# Residue swaps in a minibinder against an MPN domain-containing protein

The target is an MPN domain-containing protein from Acidobacteriota.

Target sequence: MLNSGAMPDDAIRPAPIAPYPAEAPPAGEPARRQKKVREPPATVLLPRDKLLRFGAAVLGQAELVAVLLGTGTKGRSVNLIAEDLVAQHGGQGLLGLSLDEWAQKKGVGRVKAARMLAAFELGRRLLAPQAEEPRISSPAEAYALVRDLKRARKEHLISLYLDAQNRLICRETVSIGSLNTTRTHPREVLQPAIVNSALAFILVHNHPSGSLDPSRDDVEFTRTMARAGELMGISLYDHIIVSRRGFVSLKERGLL

Starting binder: SLAEEFERAAKYVLEKYREFVRSGGEGLSPEERRATYQASQDAFNVLFDALDQLLALEAAANS

Structure prediction before any mutation:
Amino acid sequence: MLNSGAMPDDAIRPAPIAPYPAEAPPAGEPARRQKKVREPPATVLLPRDKLLRFGAAVLGQAELVAVLLGTGTKGRSVNLIAEDLVAQHGGQGLLGLSLDEWAQKKGVGRVKAARMLAAFELGRRLLAPQAEEPRISSPAEAYALVRDLKRARKEHLISLYLDAQNRLICRETVSIGSLNTTRTHPREVLQPAIVNSALAFILVHNHPSGSLDPSRDDVEFTRTMARAGELMGISLYDHIIVSRRGFVSLKERGLL
Amino acid sequence: SLAEEFERAAKYVLEKYREFVRSGGEGLSPEERRATYQASQDAFNVLFDALDQLLALEAAANS
């Protein structure tokens, strides 16, 4: 018996790689350790020491940049480098710098540039608003998620994975090149569906020729995938063909 | 039957993949995580081998 609800979401989705836990020294809990009463003036504390003692929230933008850069160069402290970067670009401007642009900054080589980009990208992903993904309830709505394929010069086979509310979990490129529907094994579509806790999926491929007519191989592949999905409790909702002329739905054509 | 073998394989995949996901947060050694990952991949191999057999039987019956 196949059970579409047998796989709990947390059981089949890889855990995200958590950020390195920092042991936060302030913790908030009173400790038996006596607090040192002889605190140096704030103008003497280096940004890393300030962070360790008082937490990240008390640091200004340049101080945070200095902590991330880690070290300065001969003749320029990391604090000076960070202050110049913030003065030149502003905090928001730093978000727009490419790897090459970062690496060309005085006192920032390729390793420090990569560290800055990784930190900013991690922050962007973790702090981005979690907007509810729209439901995908029609071939037109599915097509809206793959219109970039209209002009693709090679054939791409794509799978859109959906949750129990028909919201997009992710889009995966299954294969690129000729004969995709002849050479693609069901595992290449269904294993990612299991890993992503999908309950449904939509297949998409484009025809660089401009034709919207499904081939015999397209139809046979679609039916094989629908049956394989049925056995695994993961529904194939449709197969969309895309070209510069628009799209067709194999489901609407009665081919599914 | 092959359908019963397929159902057992699907349950086994769920169990072994769940162990792998859990191992990412459990403080296991790198070797232990690699072993649990490999066990999940072996389970996927068993499942898709069974799927292939079911699909092949259905194709032969329809031809």

All structures and binding changes described here are computed predictions, not measurements.

## 1. V21R

Binder V21, in helix 1, has no steady target contact. For the V21R mutant, we'd expect binding on par with the starting design's, so the swap is dropped. The arginine only grazes target V195, probably too lightly to matter.

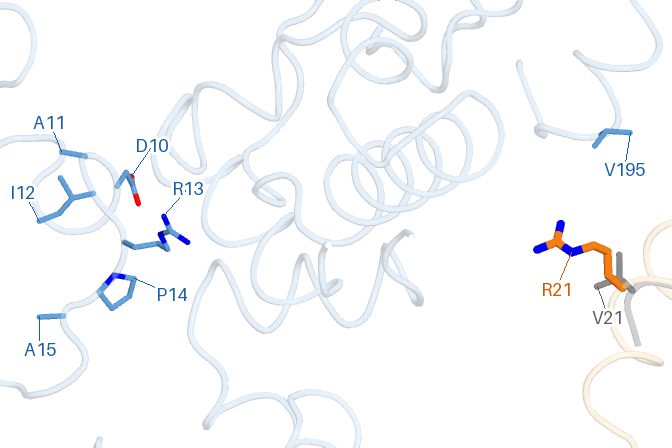
V21R near target V195 and D10–A15, with the old side chain gray, the new one orange and target residues blue. Throughout, dashed lines are the polar contacts of just the one model drawn; some don't hold up in repeat predictions, and the text doesn't count them.

## 2. F6L

Binder F6, in helix 1, rests against target L231 and M232. The F6L mutant shows better predicted binding and becomes the best design so far. Leucine keeps only the L231 contact. It suits that hydrophobic neighbor, but the contacts do not explain the gain.

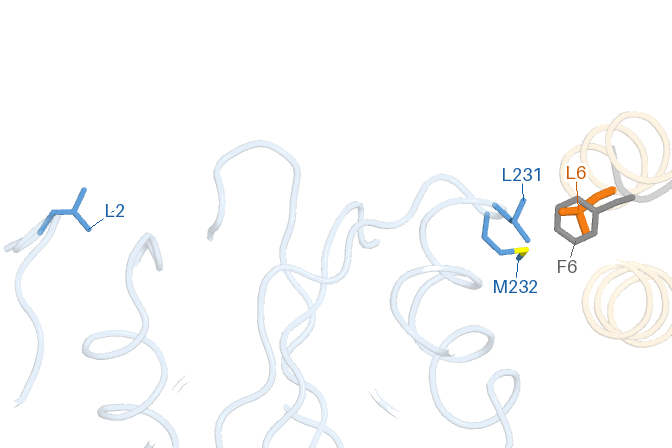
F6L beside target L231 and M232.

## 3. A9V, Q41M and N45S

Binder A9 has no steady target contact. In helix 2, Q41 brushes target R187 and Q191, and N45 hydrogen-bonds to R187. With A9V, Q41M and N45S in place, predicted binding falls, and none is kept. Serine preserves the hydrogen bond, M41 brushes only Q191, and binder F44 gains target V195. Methionine may suit these polar surroundings poorly, though this mutant cannot isolate it.

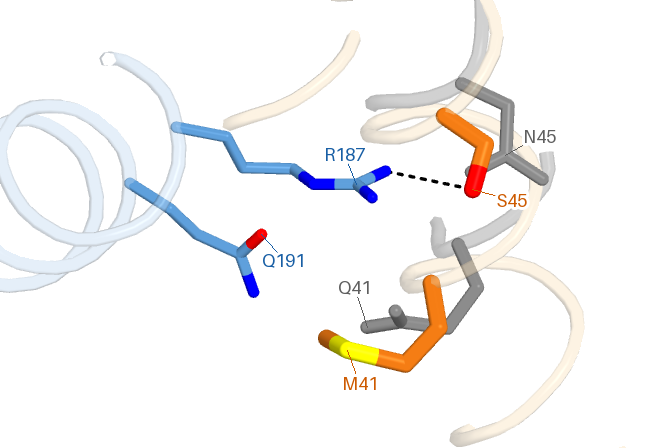
N45S and Q41M with target R187 and Q191.

## 4. L14A, Q41L and L47M

Binder L14 grazes target I194, Q41 brushes target R187 and Q191, and L47 lies against target M232. For the L14A/Q41L/L47M mutant, we'd expect much weaker binding than the best design so far, which stands. The I194, Q191 and M232 contacts persist, but the binder shifts and its D52 loses a hydrogen bond to target H185. Altered packing between the binder's helices may be responsible.

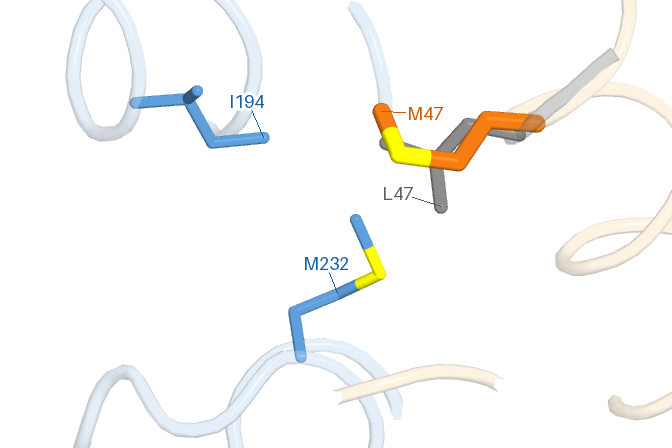
L47M with target I194 and M232.

## 5. F48L

Binder F48, in helix 2, nestles among target R187, L190, Q191 and M232. The F48L mutant shows far poorer predicted binding and is discarded. It cannot be placed reliably on the target. Leucine is probably too small to fill the space the ring occupies.

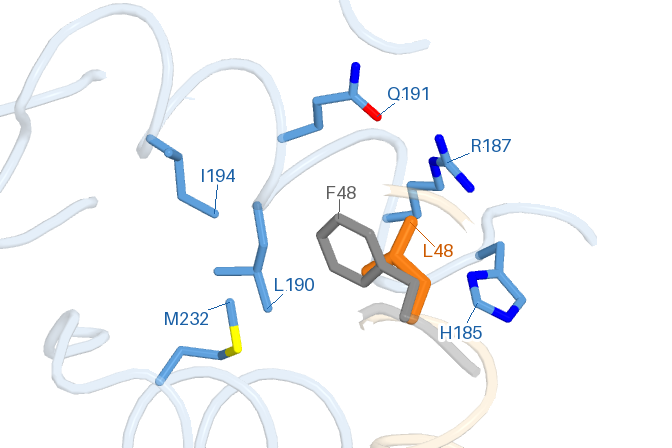
F48L overlaid on the earlier pose, among target R187, L190, Q191 and M232.

## 6. L6I, Y17H and D52P

Binder L6 and Y17 contact target L231 and V195 respectively, and D52 hydrogen-bonds to target H185. With L6I, Y17H and D52P in place, predicted binding falls sharply, and all are dropped. No dependable bound structure emerges. Proline may distort helix 2, although the other swaps could contribute.

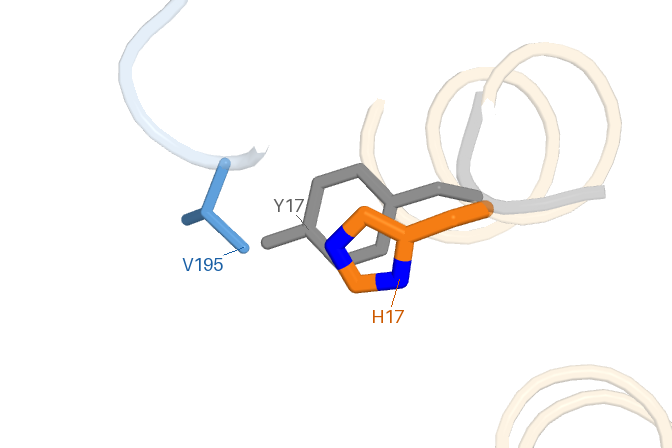
Y17H overlaid on the earlier pose, beside target V195.

## 7. D42A, N45D and F48L

Binder D42 lacks a steady partner, N45 hydrogen-bonds to target R187, and F48 sits among target R187, L190, Q191 and M232. For the D42A/N45D/F48L mutant, we'd expect far weaker binding, so it is set aside. Its placement is uncertain. F48L alone produces a similar loss, and the accompanying swaps fail to rescue it.

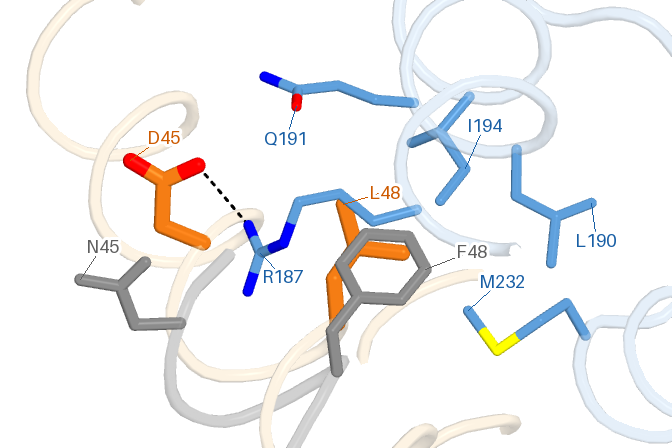
F48L and N45D with target R187, L190, Q191, I194 and M232.

## 8. A39E

Binder A39, in helix 2, makes no lasting target contact. The A39E mutant shows essentially unchanged predicted binding and is not kept. Glutamate also finds no partner, but the binder shifts: its Q41 hydrogen-bonds to target Q191, while its F44 and L55 reach target V195 and L231. These additions apparently bring no net benefit.

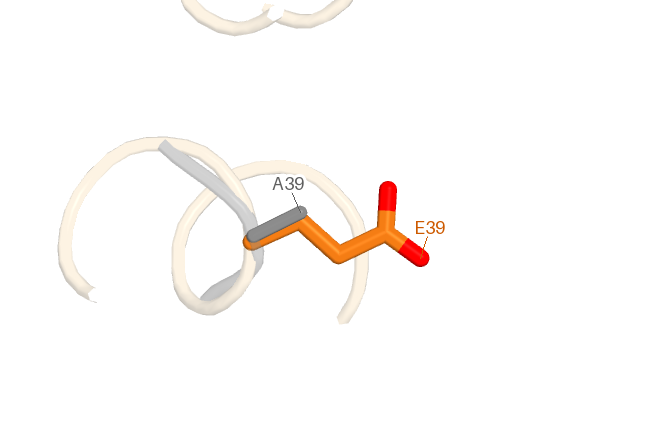
A39E, with the old binder overlaid on the new pose and no target residue close enough to draw.

## 9. Q41M

Binder Q41 lightly touches target R187 and Q191. With Q41M in place, predicted binding falls, so glutamine stays. Methionine brushes the same residues but lacks the hydrogen-bonding amide, which likely matters beside polar side chains. This swap could also account for the loss in mutant 3.

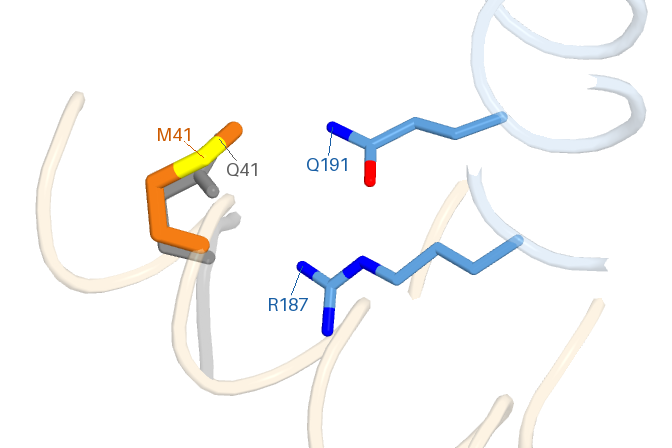
Q41M beside target R187 and Q191.

## 10. S40F

Binder S40, in helix 2, has no consistent target contact. For the S40F mutant, we'd expect much weaker binding than the best design so far, which stands. The bound arrangement is unresolved, so contacts offer no explanation. The bulky ring may be hard to accommodate in this particular sequence.

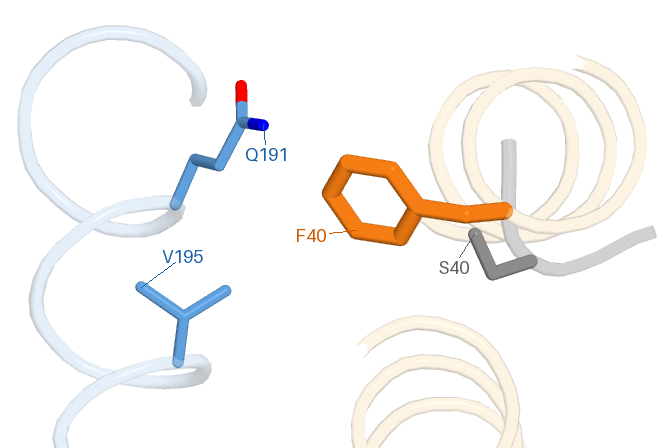
S40F near target Q191 and V195.

## 11. L55W

Binder L55, in helix 2, leans on target R227 and A228. The L55W mutant shows far poorer predicted binding and is rejected. No trustworthy pose results. Tryptophan is probably too large for a spot where leucine lies close against the target helix.

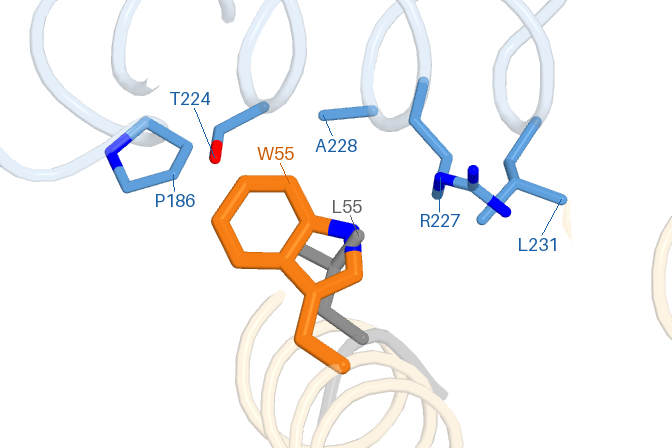
L55W with target P186, T224, R227, A228 and L231.

## 12. L6F, A39E and S40F

Binder L6 contacts target L231, while A39 and S40 have no steady partners. With L6F, A39E and S40F in place, predicted binding rises, making this the best design so far.

F6 regains target M232, while E39 and F40 make no steady contact. The binder shifts, bringing its E7 onto target L231 and its L14 and Y17 onto target I194. It loses the binder–target pairs Y17–V195, F44–Q191 and D52–H185. Taken singly, L6F reverses a gain, A39E is neutral and S40F is very costly, so the swaps appear to depend on one another, perhaps through the new pose.

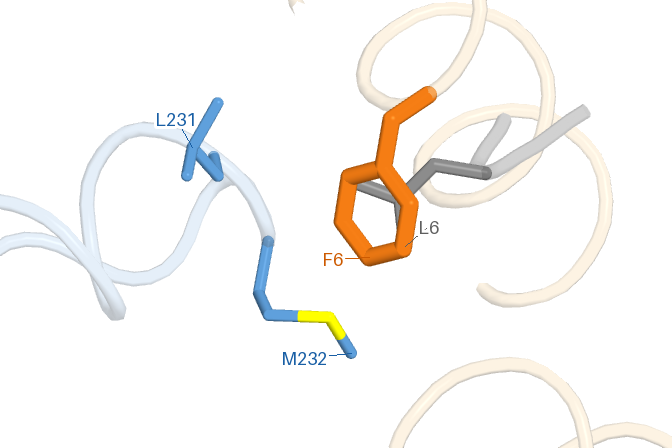
L6F beside target L231 and M232.

## 13. L14I, K16R and N45S

Binder L14 now contacts target I194, M232 and I234, K16 has no steady partner, and N45 hydrogen-bonds to target R187. For the L14I/K16R/N45S mutant, we'd expect stronger binding, and it becomes the best design so far.

I14 keeps only I194, R16 remains unpartnered, and S45 merely grazes R187. The pose moves again, and binder R18 settles against target S197. The gain may come from this repositioning, but no single swap can be credited.

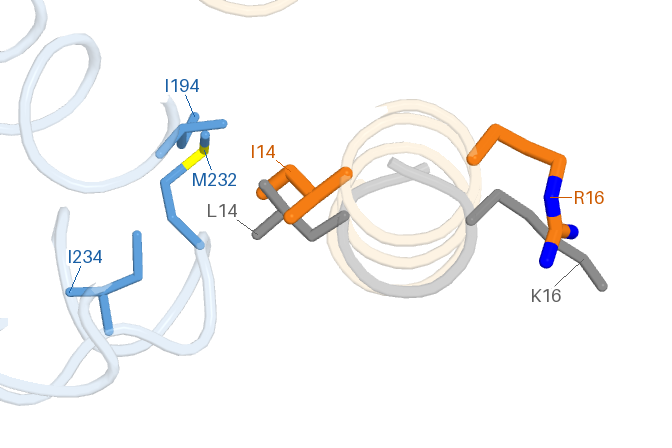
L14I and K16R with target I194, M232 and I234.

## 14. R18M, S45Y and L54I

Binder R18 rests on target S197 and hydrogen-bonds to the backbone of target A198. Binder S45 grazes target R187, and L54 contacts target L231. The R18M/S45Y/L54I mutant shows much poorer predicted binding and is dropped. Its position on the target is unclear. Methionine cannot donate arginine's hydrogen bond, one plausible cause among the three swaps.

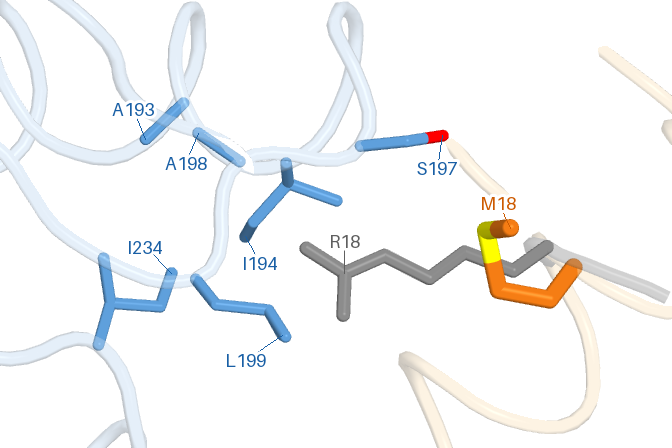
R18M overlaid on the earlier pose, near target I194, S197, A198 and L199.

## 15. R18E, D49S and L51Q

Binder R18 engages target S197 and A198, D49 forms a salt bridge with target R187, and L51 fits against target A228, L231 and M232. With R18E, D49S and L51Q in place, predicted binding falls steeply, and none is kept. No reliable complex is obtained. Reversing a charge, removing a salt bridge and putting an amide on a hydrophobic patch could each contribute.

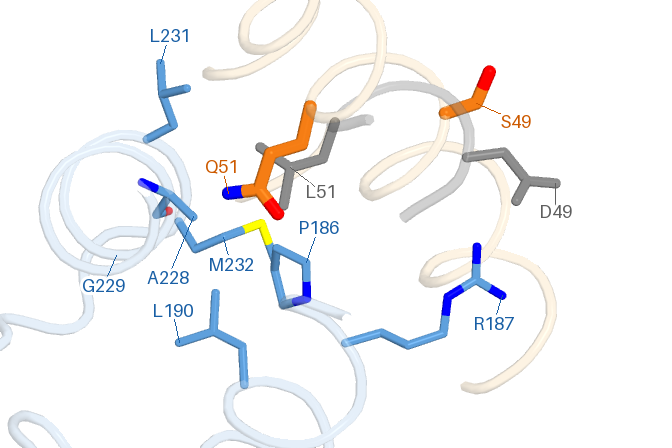
L51Q and D49S overlaid on the earlier pose, near target R187, A228, L231 and M232.

## 16. E7V, R18S and L51Y

Binder E7 touches target L231, R18 holds target S197 and A198, and L51 covers target A228, L231 and M232. For the E7V/R18S/L51Y mutant, we'd expect far weaker binding, so it is discarded. It has no well-defined bound position. Tyrosine may crowd the hydrophobic patch, and serine is probably too short to reach the target backbone, but their effects cannot be separated.

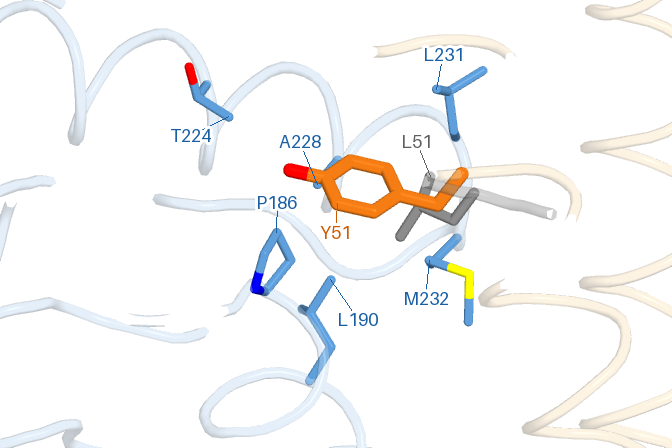
L51Y overlaid on the earlier pose, among target L190, A228, L231 and M232.

## Final design and target preferences

The overall best is mutant 13, predicted to bind far better than the start, with a confidently modelled interface. It carries L14I, K16R, A39E, S40F and N45S, with F6 restored.

Final binder: SLAEEFERAAKYVIERYREFVRSGGEGLSPEERRATYQEFQDAFSVLFDALDQLLALEAAANS

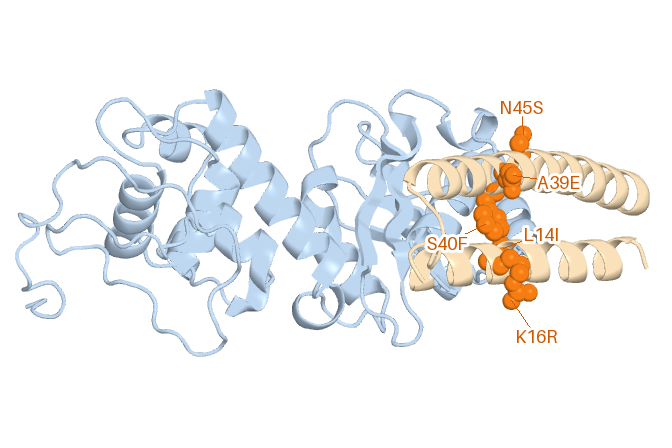
The final complex, with the target pale blue, the binder pale orange and side chains that differ from the start as orange spheres.

The predictions favor a hydrophobic binder face spanning the target's helices. At its center, the binder's aromatic F48 contacts target R187, L190, Q191, I194 and M232. Binder F6, L51, L54 and L55 cover the patch formed by target A228, L231 and M232, while binder I14, Y17 and F44 gather around target I194.

Around this core, they favor matched polar groups. Binder D49 and D52 form salt bridges with target R187, as does binder E58 with target R227. The amide of binder Q41 hydrogen-bonds to target Q191, and the long binder R18 reaches the backbone of target A198.

Single swaps argue against shrinking binder F48 to leucine, enlarging L55 to tryptophan or replacing Q41 with methionine. Losing binder R18, making position 51 polar or bulky, and placing proline at 52 also look unfavorable, though only combined swaps support this. Preferences at binder positions 6 and 40 appear to depend on the surrounding sequence, so swaps there are best judged in combination.